The target is a DUF2218 domain-containing protein from Actinomycetes.

Target sequence: MTVLTSRADVPTEAPARYAKQLLSHLGRRTTWTTDGDTSSAEIAGGTGRVAVGDGVLTLVAEASDAETLGRVQHVLGSHLERFGQRSELTVTWTGDVAPGPTPPARGEHRRPAEHG

Starting binder sequence: ESEELSEEDEEMLRELAEDIVEGNGGNPEEVIKEVNHYREIYMSDAIDPEDYRYYEKRIRRLEKIVMRILKERLQ

The predicted pose of the binder on its target:
Amino acid sequence: MTVLTSRADVPTEAPARYAKQLLSHLGRRTTWTTDGDTSSAEIAGGTGRVAVGDGVLTLVAEASDAETLGRVQHVLGSHLERFGQRSELTVTWTGDVAPGPTPPARGEHRRPAEHG
Amino acid sequence: ESEELSEEDEEMLRELAEDIVEGNGGNPEEVIKEVNHYREIYMSDAIDPEDYRYYEKRIRRLEKIVMRILKERLQ
Repeated sequence: MTVLTSRADVPTEAPARYAKQLLSHLGRRTTWTTDGDTSSAEIAGGTGRVAVGDGVLTLVAEASDAETLGRVQHVLGSHLERFGQRSELTVTWTGDVAPGPTPPARGEHRRPAEHG
Repeated sequence: ESEELSEEDEEMLRELAEDIVEGNGGNPEEVIKEVNHYREIYMSDAIDPEDYRYYEKRIRRLEKIVMRILKERLQ
């Protein structure tokens, strides 16, 4: 059984601020478990982690397949970029990065906004 | 059914409010812009009424705390 993993180190002067925003916002649908400076939760079928460092916020995505990994990356990354838009935060994933929009060409999970 | 935030949520929101104010140098216009930006994100992500209540409760609390901190700094 292989676990895919990806990481993004986001330089910021306010890593704790954005971590609190992510945890607060995403906490509606998942429970975060915090151990030290790292918080972890199940996200989109995989695992998301948020680690507060000195001048950097680290996001980690883990999943058993590439499609799930991409969903975790999207949830964490898109929310952080939206919260930090005024500071122009950019999330760049390394490691087992999901291929661009091609595998989520079904980006329908995002596009359709889900009809009821 | 809790209409009130947990003590953990309250503490996190207070710490967040302090971070927002400090990160904007206590500038009320910039603080308000950032909080309004967060409100837009929260409201756009709400899908059902329970989501809406969850996000609205938190953003309203955050707004109250930042306004209190700004008043203390500007006295």

Every structure and outcome here is a computed prediction, and none has been measured in a lab.

The first step makes two replacements in the binder, D19N in helix 1 and Y54F in helix 3. The starting design, our incumbent, has no reliable placement on the target, so neither old residue has known partners. The predictions suggest that the pair may make the binder less potent than the incumbent. The variant cannot be placed either, leaving the loss unexplained.

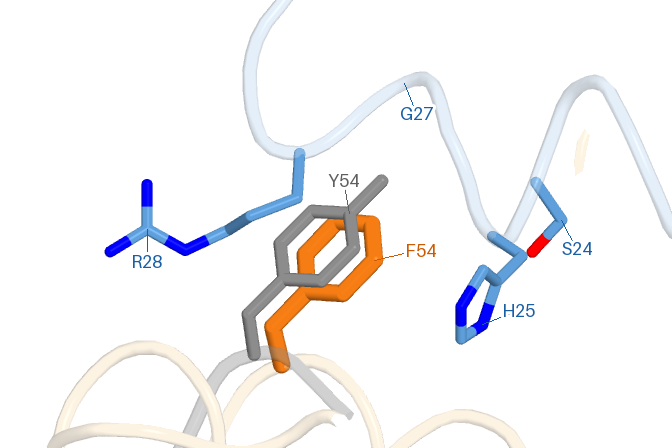
Y54F beside target Ser24, His25, Gly27 and Arg28, with the old side chain in gray, the new one in orange and target residues in blue. Only one of the repeated predictions is pictured each time, with dashes for its possible hydrogen bonds; the text goes by what most predictions agree on, which may be fewer bonds.

Next, K33A trims a helix 2 lysine whose contacts are unknown. Versus the incumbent, it is predicted to bind about equally well. Shedding this positive charge leaves the pose unsettled, and the lysine stays.

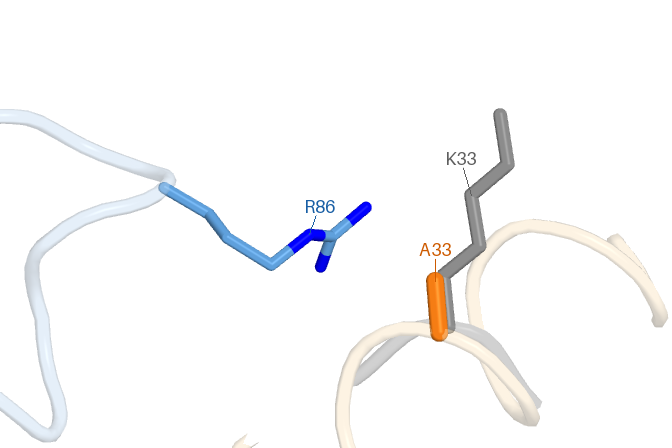
K33A near the target's Arg86.

I41D puts a charge in helix 2, while D51Y takes one out of helix 3. Neither old residue can be assigned a partner. With both, the modelled binder appears to hold the target less tightly. There is no trustworthy pose to show why, and the pair is dropped.

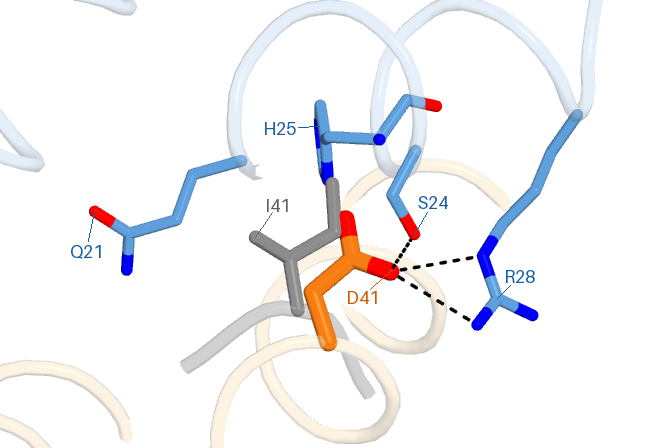
I41D with target Gln21, Ser24, His25 and Arg28, the old binder laid onto the new pose.

I20Y swaps a helix 1 isoleucine, also without defined contacts, for an aromatic ring. The predicted effect on binding is a probable wash. The extra bulk brings no clear docking position, so the incumbent stands.

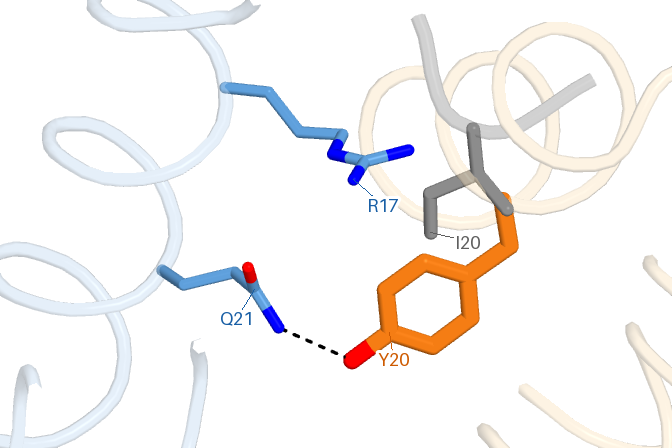
I20Y alongside target Arg17 and Gln21.

In helix 3, D51E lengthens an acid and I65A shrinks a hydrophobic side chain, neither with established partners. Once they are made, the computed interaction is roughly preserved. Placement remains uncertain, and neither is kept.

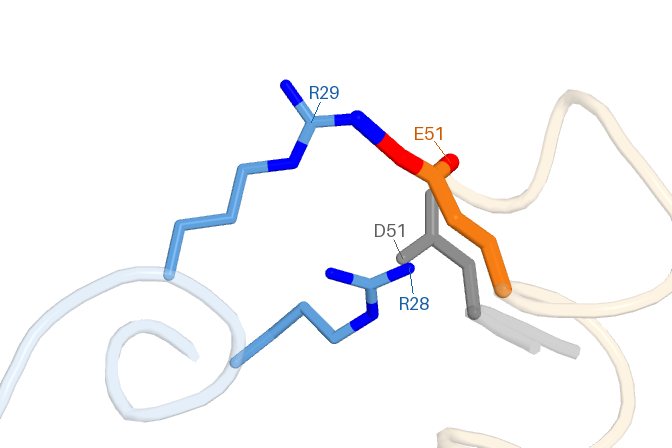
D51E with the target's Arg28 and Arg29.

E30S replaces a helix 2 glutamate of unknown contacts with a small polar residue. By prediction, it may leave the binder about as potent as the incumbent. A backbone hydrogen bond appears between binder Ser30 and target Arg86, but brings no evident gain, and the starting design remains.

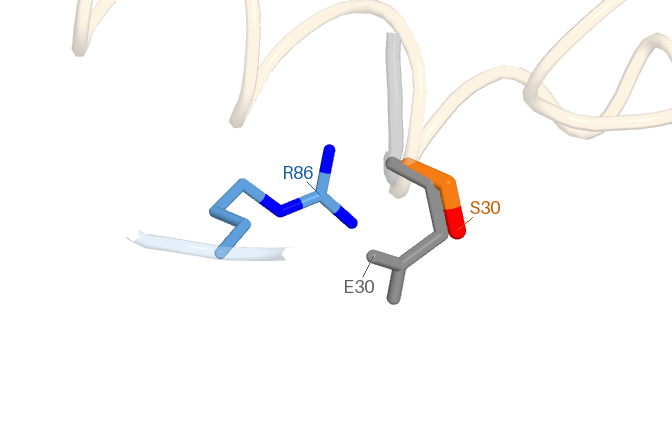
E30S next to target Arg86.

Y42A removes a ring from helix 2, and D48T removes a charge from the following loop. Again, the old residues have no dependable contacts. Versus the incumbent, the pair is predicted to bind far better. The binder now has a defined pose, though its Ala42 only grazes target His25 and its Thr48 only grazes target Arg28. Perhaps the tyrosine was obstructing a close fit, but the two effects cannot be separated. Both are carried forward.

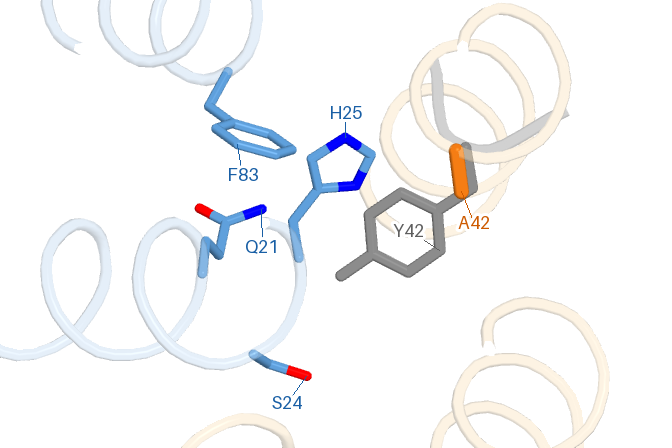
Y42A among target Gln21, Ser24, His25 and Phe83.

S44E changes a helix 2 serine that hydrogen-bonds to target Arg82. With it, the modelled binder appears to grip the target more tightly. The new glutamate forms a salt bridge to the same arginine, and pairing opposite charges plausibly outweighs the lost packing between binder His37 and target Gln85. This becomes the incumbent.

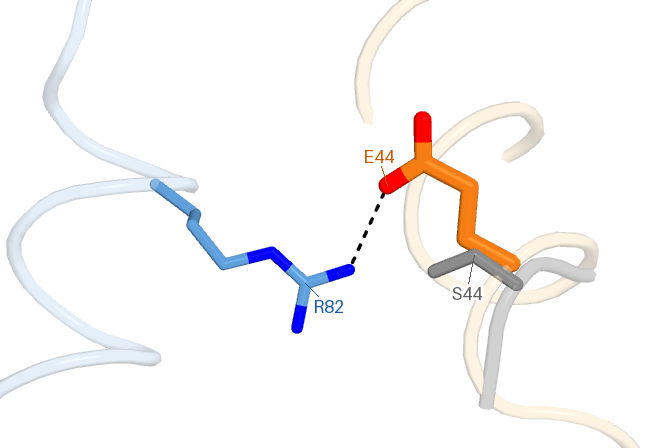
S44E beside the target's Arg82.

S2N alters a loop residue with no lasting target contact, and L16I reshapes a helix 1 leucine resting against target Lys20 and Gln21. The computed verdict: probably no real change. Binder Asn2 finds no steady partner and Ile16 keeps the leucine's, as might be expected of a similar hydrophobic residue. Binder His37 shifts from target Phe83 to Gln85 and Arg86. The pair is set aside.

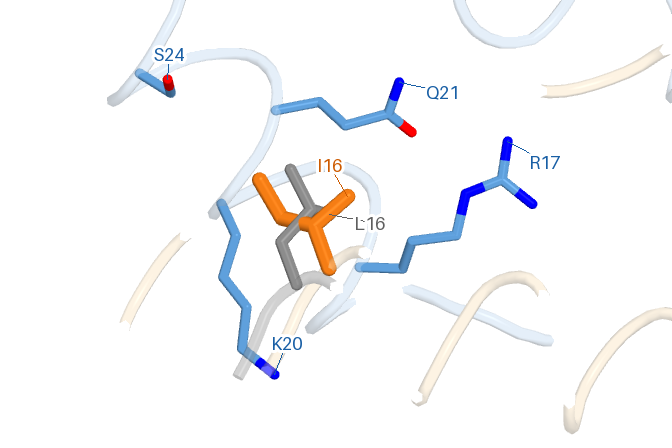
L16I with target Arg17, Lys20, Gln21 and Ser24.

A42K enlarges the alanine that brushes target His25. Alongside it, Y54F changes a tyrosine that lies against target Gly27 and Arg28 and hydrogen-bonds to the backbone of Ser24 and Arg28. Once both are made, the predicted interaction is severely undermined.

Binder Phe54 keeps the packing but, lacking a hydroxyl, loses the hydrogen bonds. Binder Lys42 presses on and hydrogen-bonds to target His25, while binder Tyr55 loses its bond to that residue's backbone. Crowding at position 42, the missing hydroxyl or both could be responsible. Neither replacement is kept.

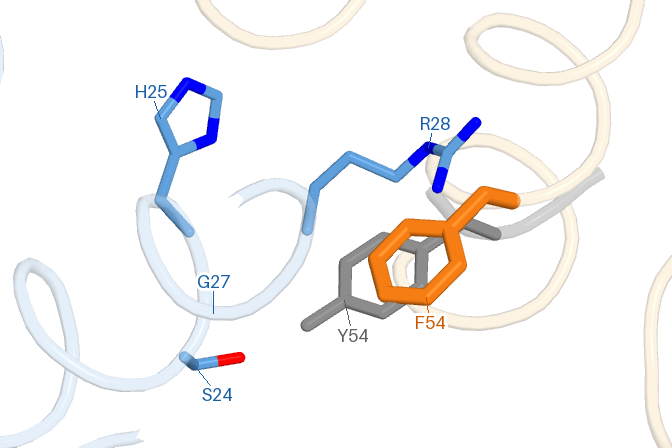
Y54F against target Ser24, His25, Gly27 and Arg28.

Y55F takes the hydroxyl off the neighboring helix 3 tyrosine, which nestles against target His25 and Arg28 and hydrogen-bonds to the His25 backbone. This may leave the binder's predicted potency about level with the incumbent's. The ring still packs as before, suggesting that this particular hydrogen bond is dispensable. The incumbent keeps its tyrosine.

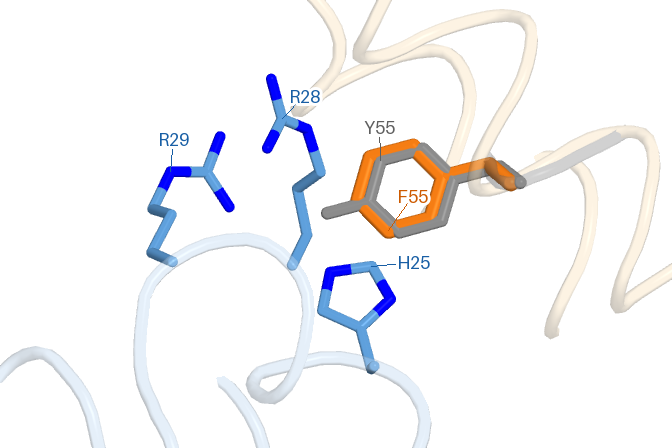
Y55F near target His25, Arg28 and Arg29.

G23E adds a side chain where helix 1 skims target Arg17, and D51E extends the aspartate that forms salt bridges with target Arg28 and Arg29. Versus the incumbent, the combination is expected to bind worse. Binder Glu23 gains a bridge to target Arg17, but binder Glu51 retains only the one to target Arg29. Packing shifts elsewhere too, with binder Tyr54 leaving target Gly27. The longer acid may fit poorly at the arginine pair, although this step does not isolate it. The incumbent stays.

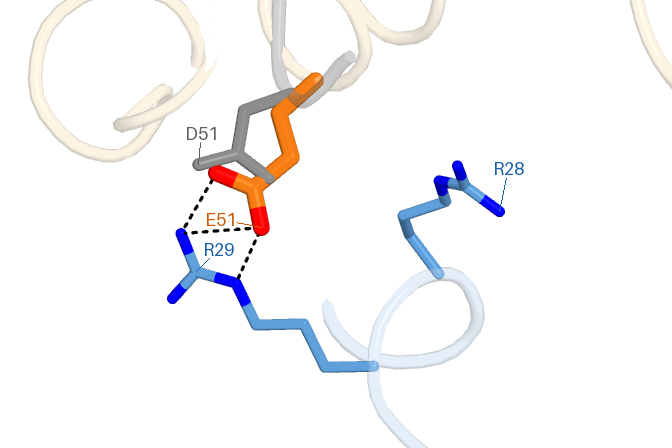
D51E beside target Arg28 and Arg29.

Y38D replaces a helix 2 ring that leans on target Phe83, while D51V removes the acid bridging target Arg28 and Arg29. With these, the modelled binder appears to bind far less tightly. Binder Asp38 still meets target Phe83 and adds a hydrogen bond to Gln21, but binder Val51 merely rests against target Arg28. Losing the salt bridges is a likely cost, and losing the ring may be another. Both replacements are discarded.

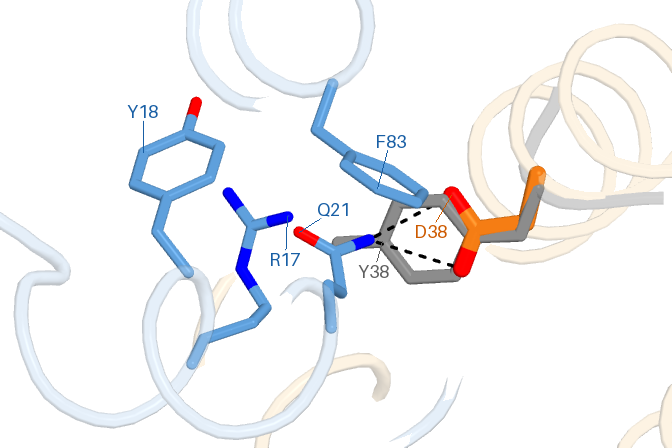
Y38D among target Arg17, Tyr18, Gln21 and Phe83.

D45H changes a helix 2 aspartate that hydrogen-bonds to target His25 and His79 and pairs with Arg82. R58Q changes a helix 3 arginine that scarcely reaches target Ser24. Their predicted effect on binding: probable impairment, and a large one. Binder His45 touches both target histidines and still bonds to His25, but loses the His79 hydrogen bond and the Arg82 salt bridge. Binder Gln58 gains a bond to the backbone of target Ser24. The aspartate's broken network seems the likelier cause, and neither replacement survives.

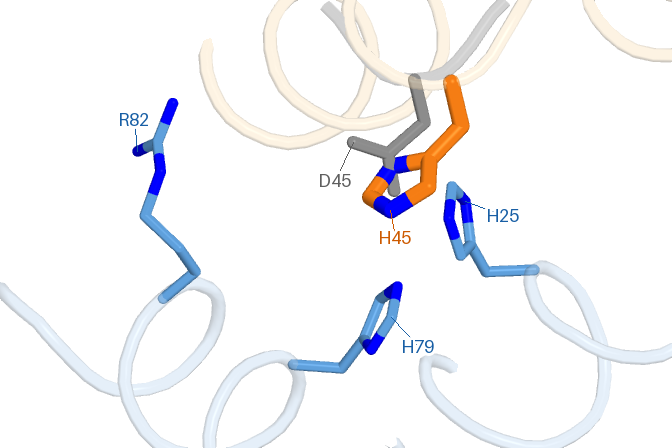
D45H with target His25, His79 and Arg82.

L16I and G23E now come together in helix 1, where the leucine contacts target Lys20 and Gln21 and the glycine lightly touches Arg17. Once they are made, the computed interaction is strengthened. Binder Ile16 extends its packing to target Arg17, while binder Glu23 forms a salt bridge with that arginine and sits against target Ala14. Binder Glu15 also gains a bridge to target Lys20.

Since L16I made little difference alongside S2N, the new acid may supply much of the gain, which would implicate D51E in the earlier setback with G23E. The two could also be cooperating, and both join the incumbent.

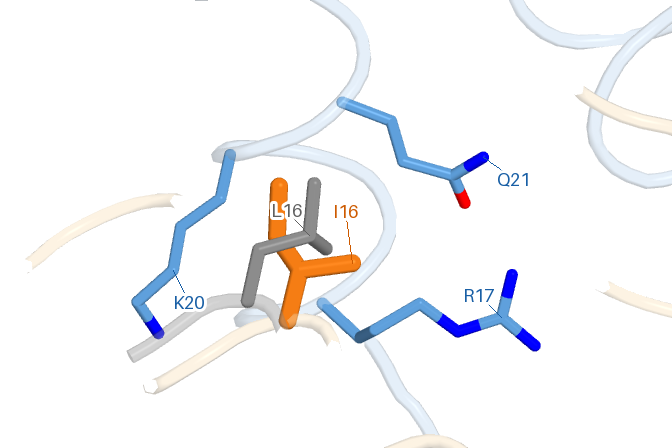
L16I beside target Arg17, Lys20 and Gln21.

H37S shortens a helix 2 histidine that bonds to the backbone of target Arg82 and contacts Phe83, Gln85 and Arg86. I47F enlarges a loop residue with no steady partner. Together they may leave the binder about as potent as the incumbent, according to the predictions. Binder Ser37 only brushes target Arg86, and binder Phe47 stays unengaged. The contacts do not explain why so much can be lost so cheaply. The incumbent is unchanged.

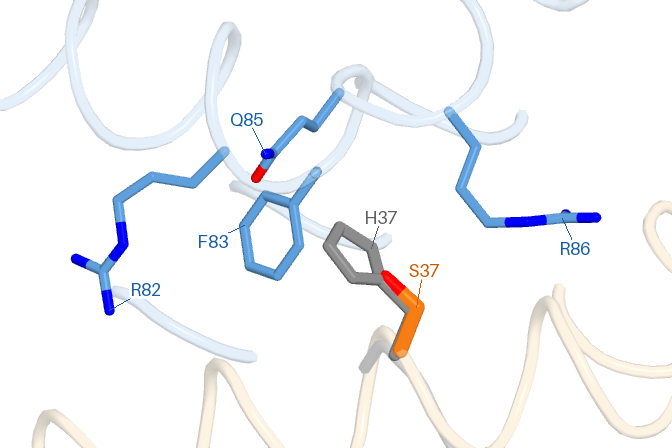
H37S with target Arg82, Phe83, Gln85 and Arg86.

I20M replaces a helix 1 isoleucine lying against target Arg17, accompanied by I47F at the unengaged loop position. Versus the incumbent, the pair is predicted to bind worse. Binder Met20 only skims target Arg17 and Gln21, binder Phe47 hardly reaches target Arg29, and binder Asp19 loses its salt bridge to target Lys20. Flexible methionine may support this patch less well than branched isoleucine, though its effect is not isolated. Neither is adopted.

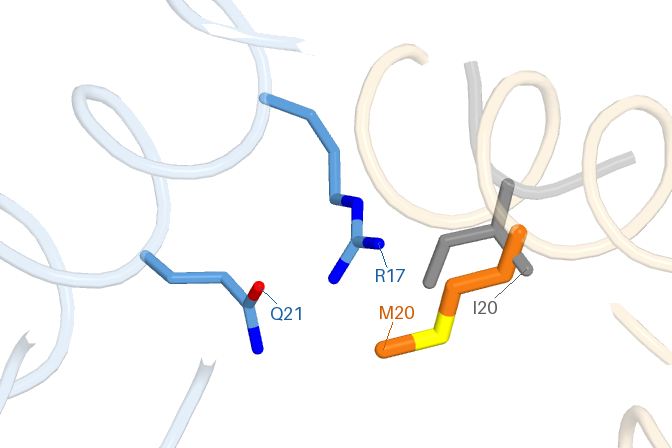
I20M near target Arg17 and Gln21.

The best design overall carries L16I, G23E, Y42A, S44E and D48T. It has a confidently modelled interface and is predicted to bind far better than the start.

Final binder sequence: ESEELSEEDEEMLREIAEDIVEENGGNPEEVIKEVNHYREIAMEDAITPEDYRYYEKRIRRLEKIVMRILKERLQ

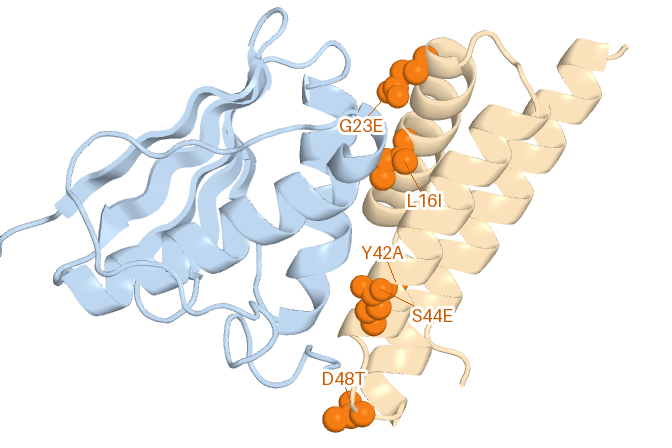
The whole final complex, with the target in pale blue, the binder in pale orange and side chains that differ from the start as orange spheres.

Against this arginine-rich surface, the predictions favor well-placed acids. The cleanest evidence is binder Glu44 pairing with target Arg82. Paired replacements also support binder Glu23 at target Arg17, binder Asp45 at target His25, His79 and Arg82, and the short binder Asp51 at target Arg28 and Arg29. The binder's Glu15, Asp19, Glu30 and Glu34 supply further salt bridges.

Around those charges, the favored binder packs with branched hydrophobic residues at 16, 20 and 41 and rings at 38, 54 and 55. The hydroxyl looks optional at 55 but may matter at 54. A small residue at 42, together with threonine at 48, accompanies the large predicted gain. The things to avoid, each inferred from paired replacements, appear to be bulk at 42, loss of the acid at 45, and lengthening or removing the acid at 51.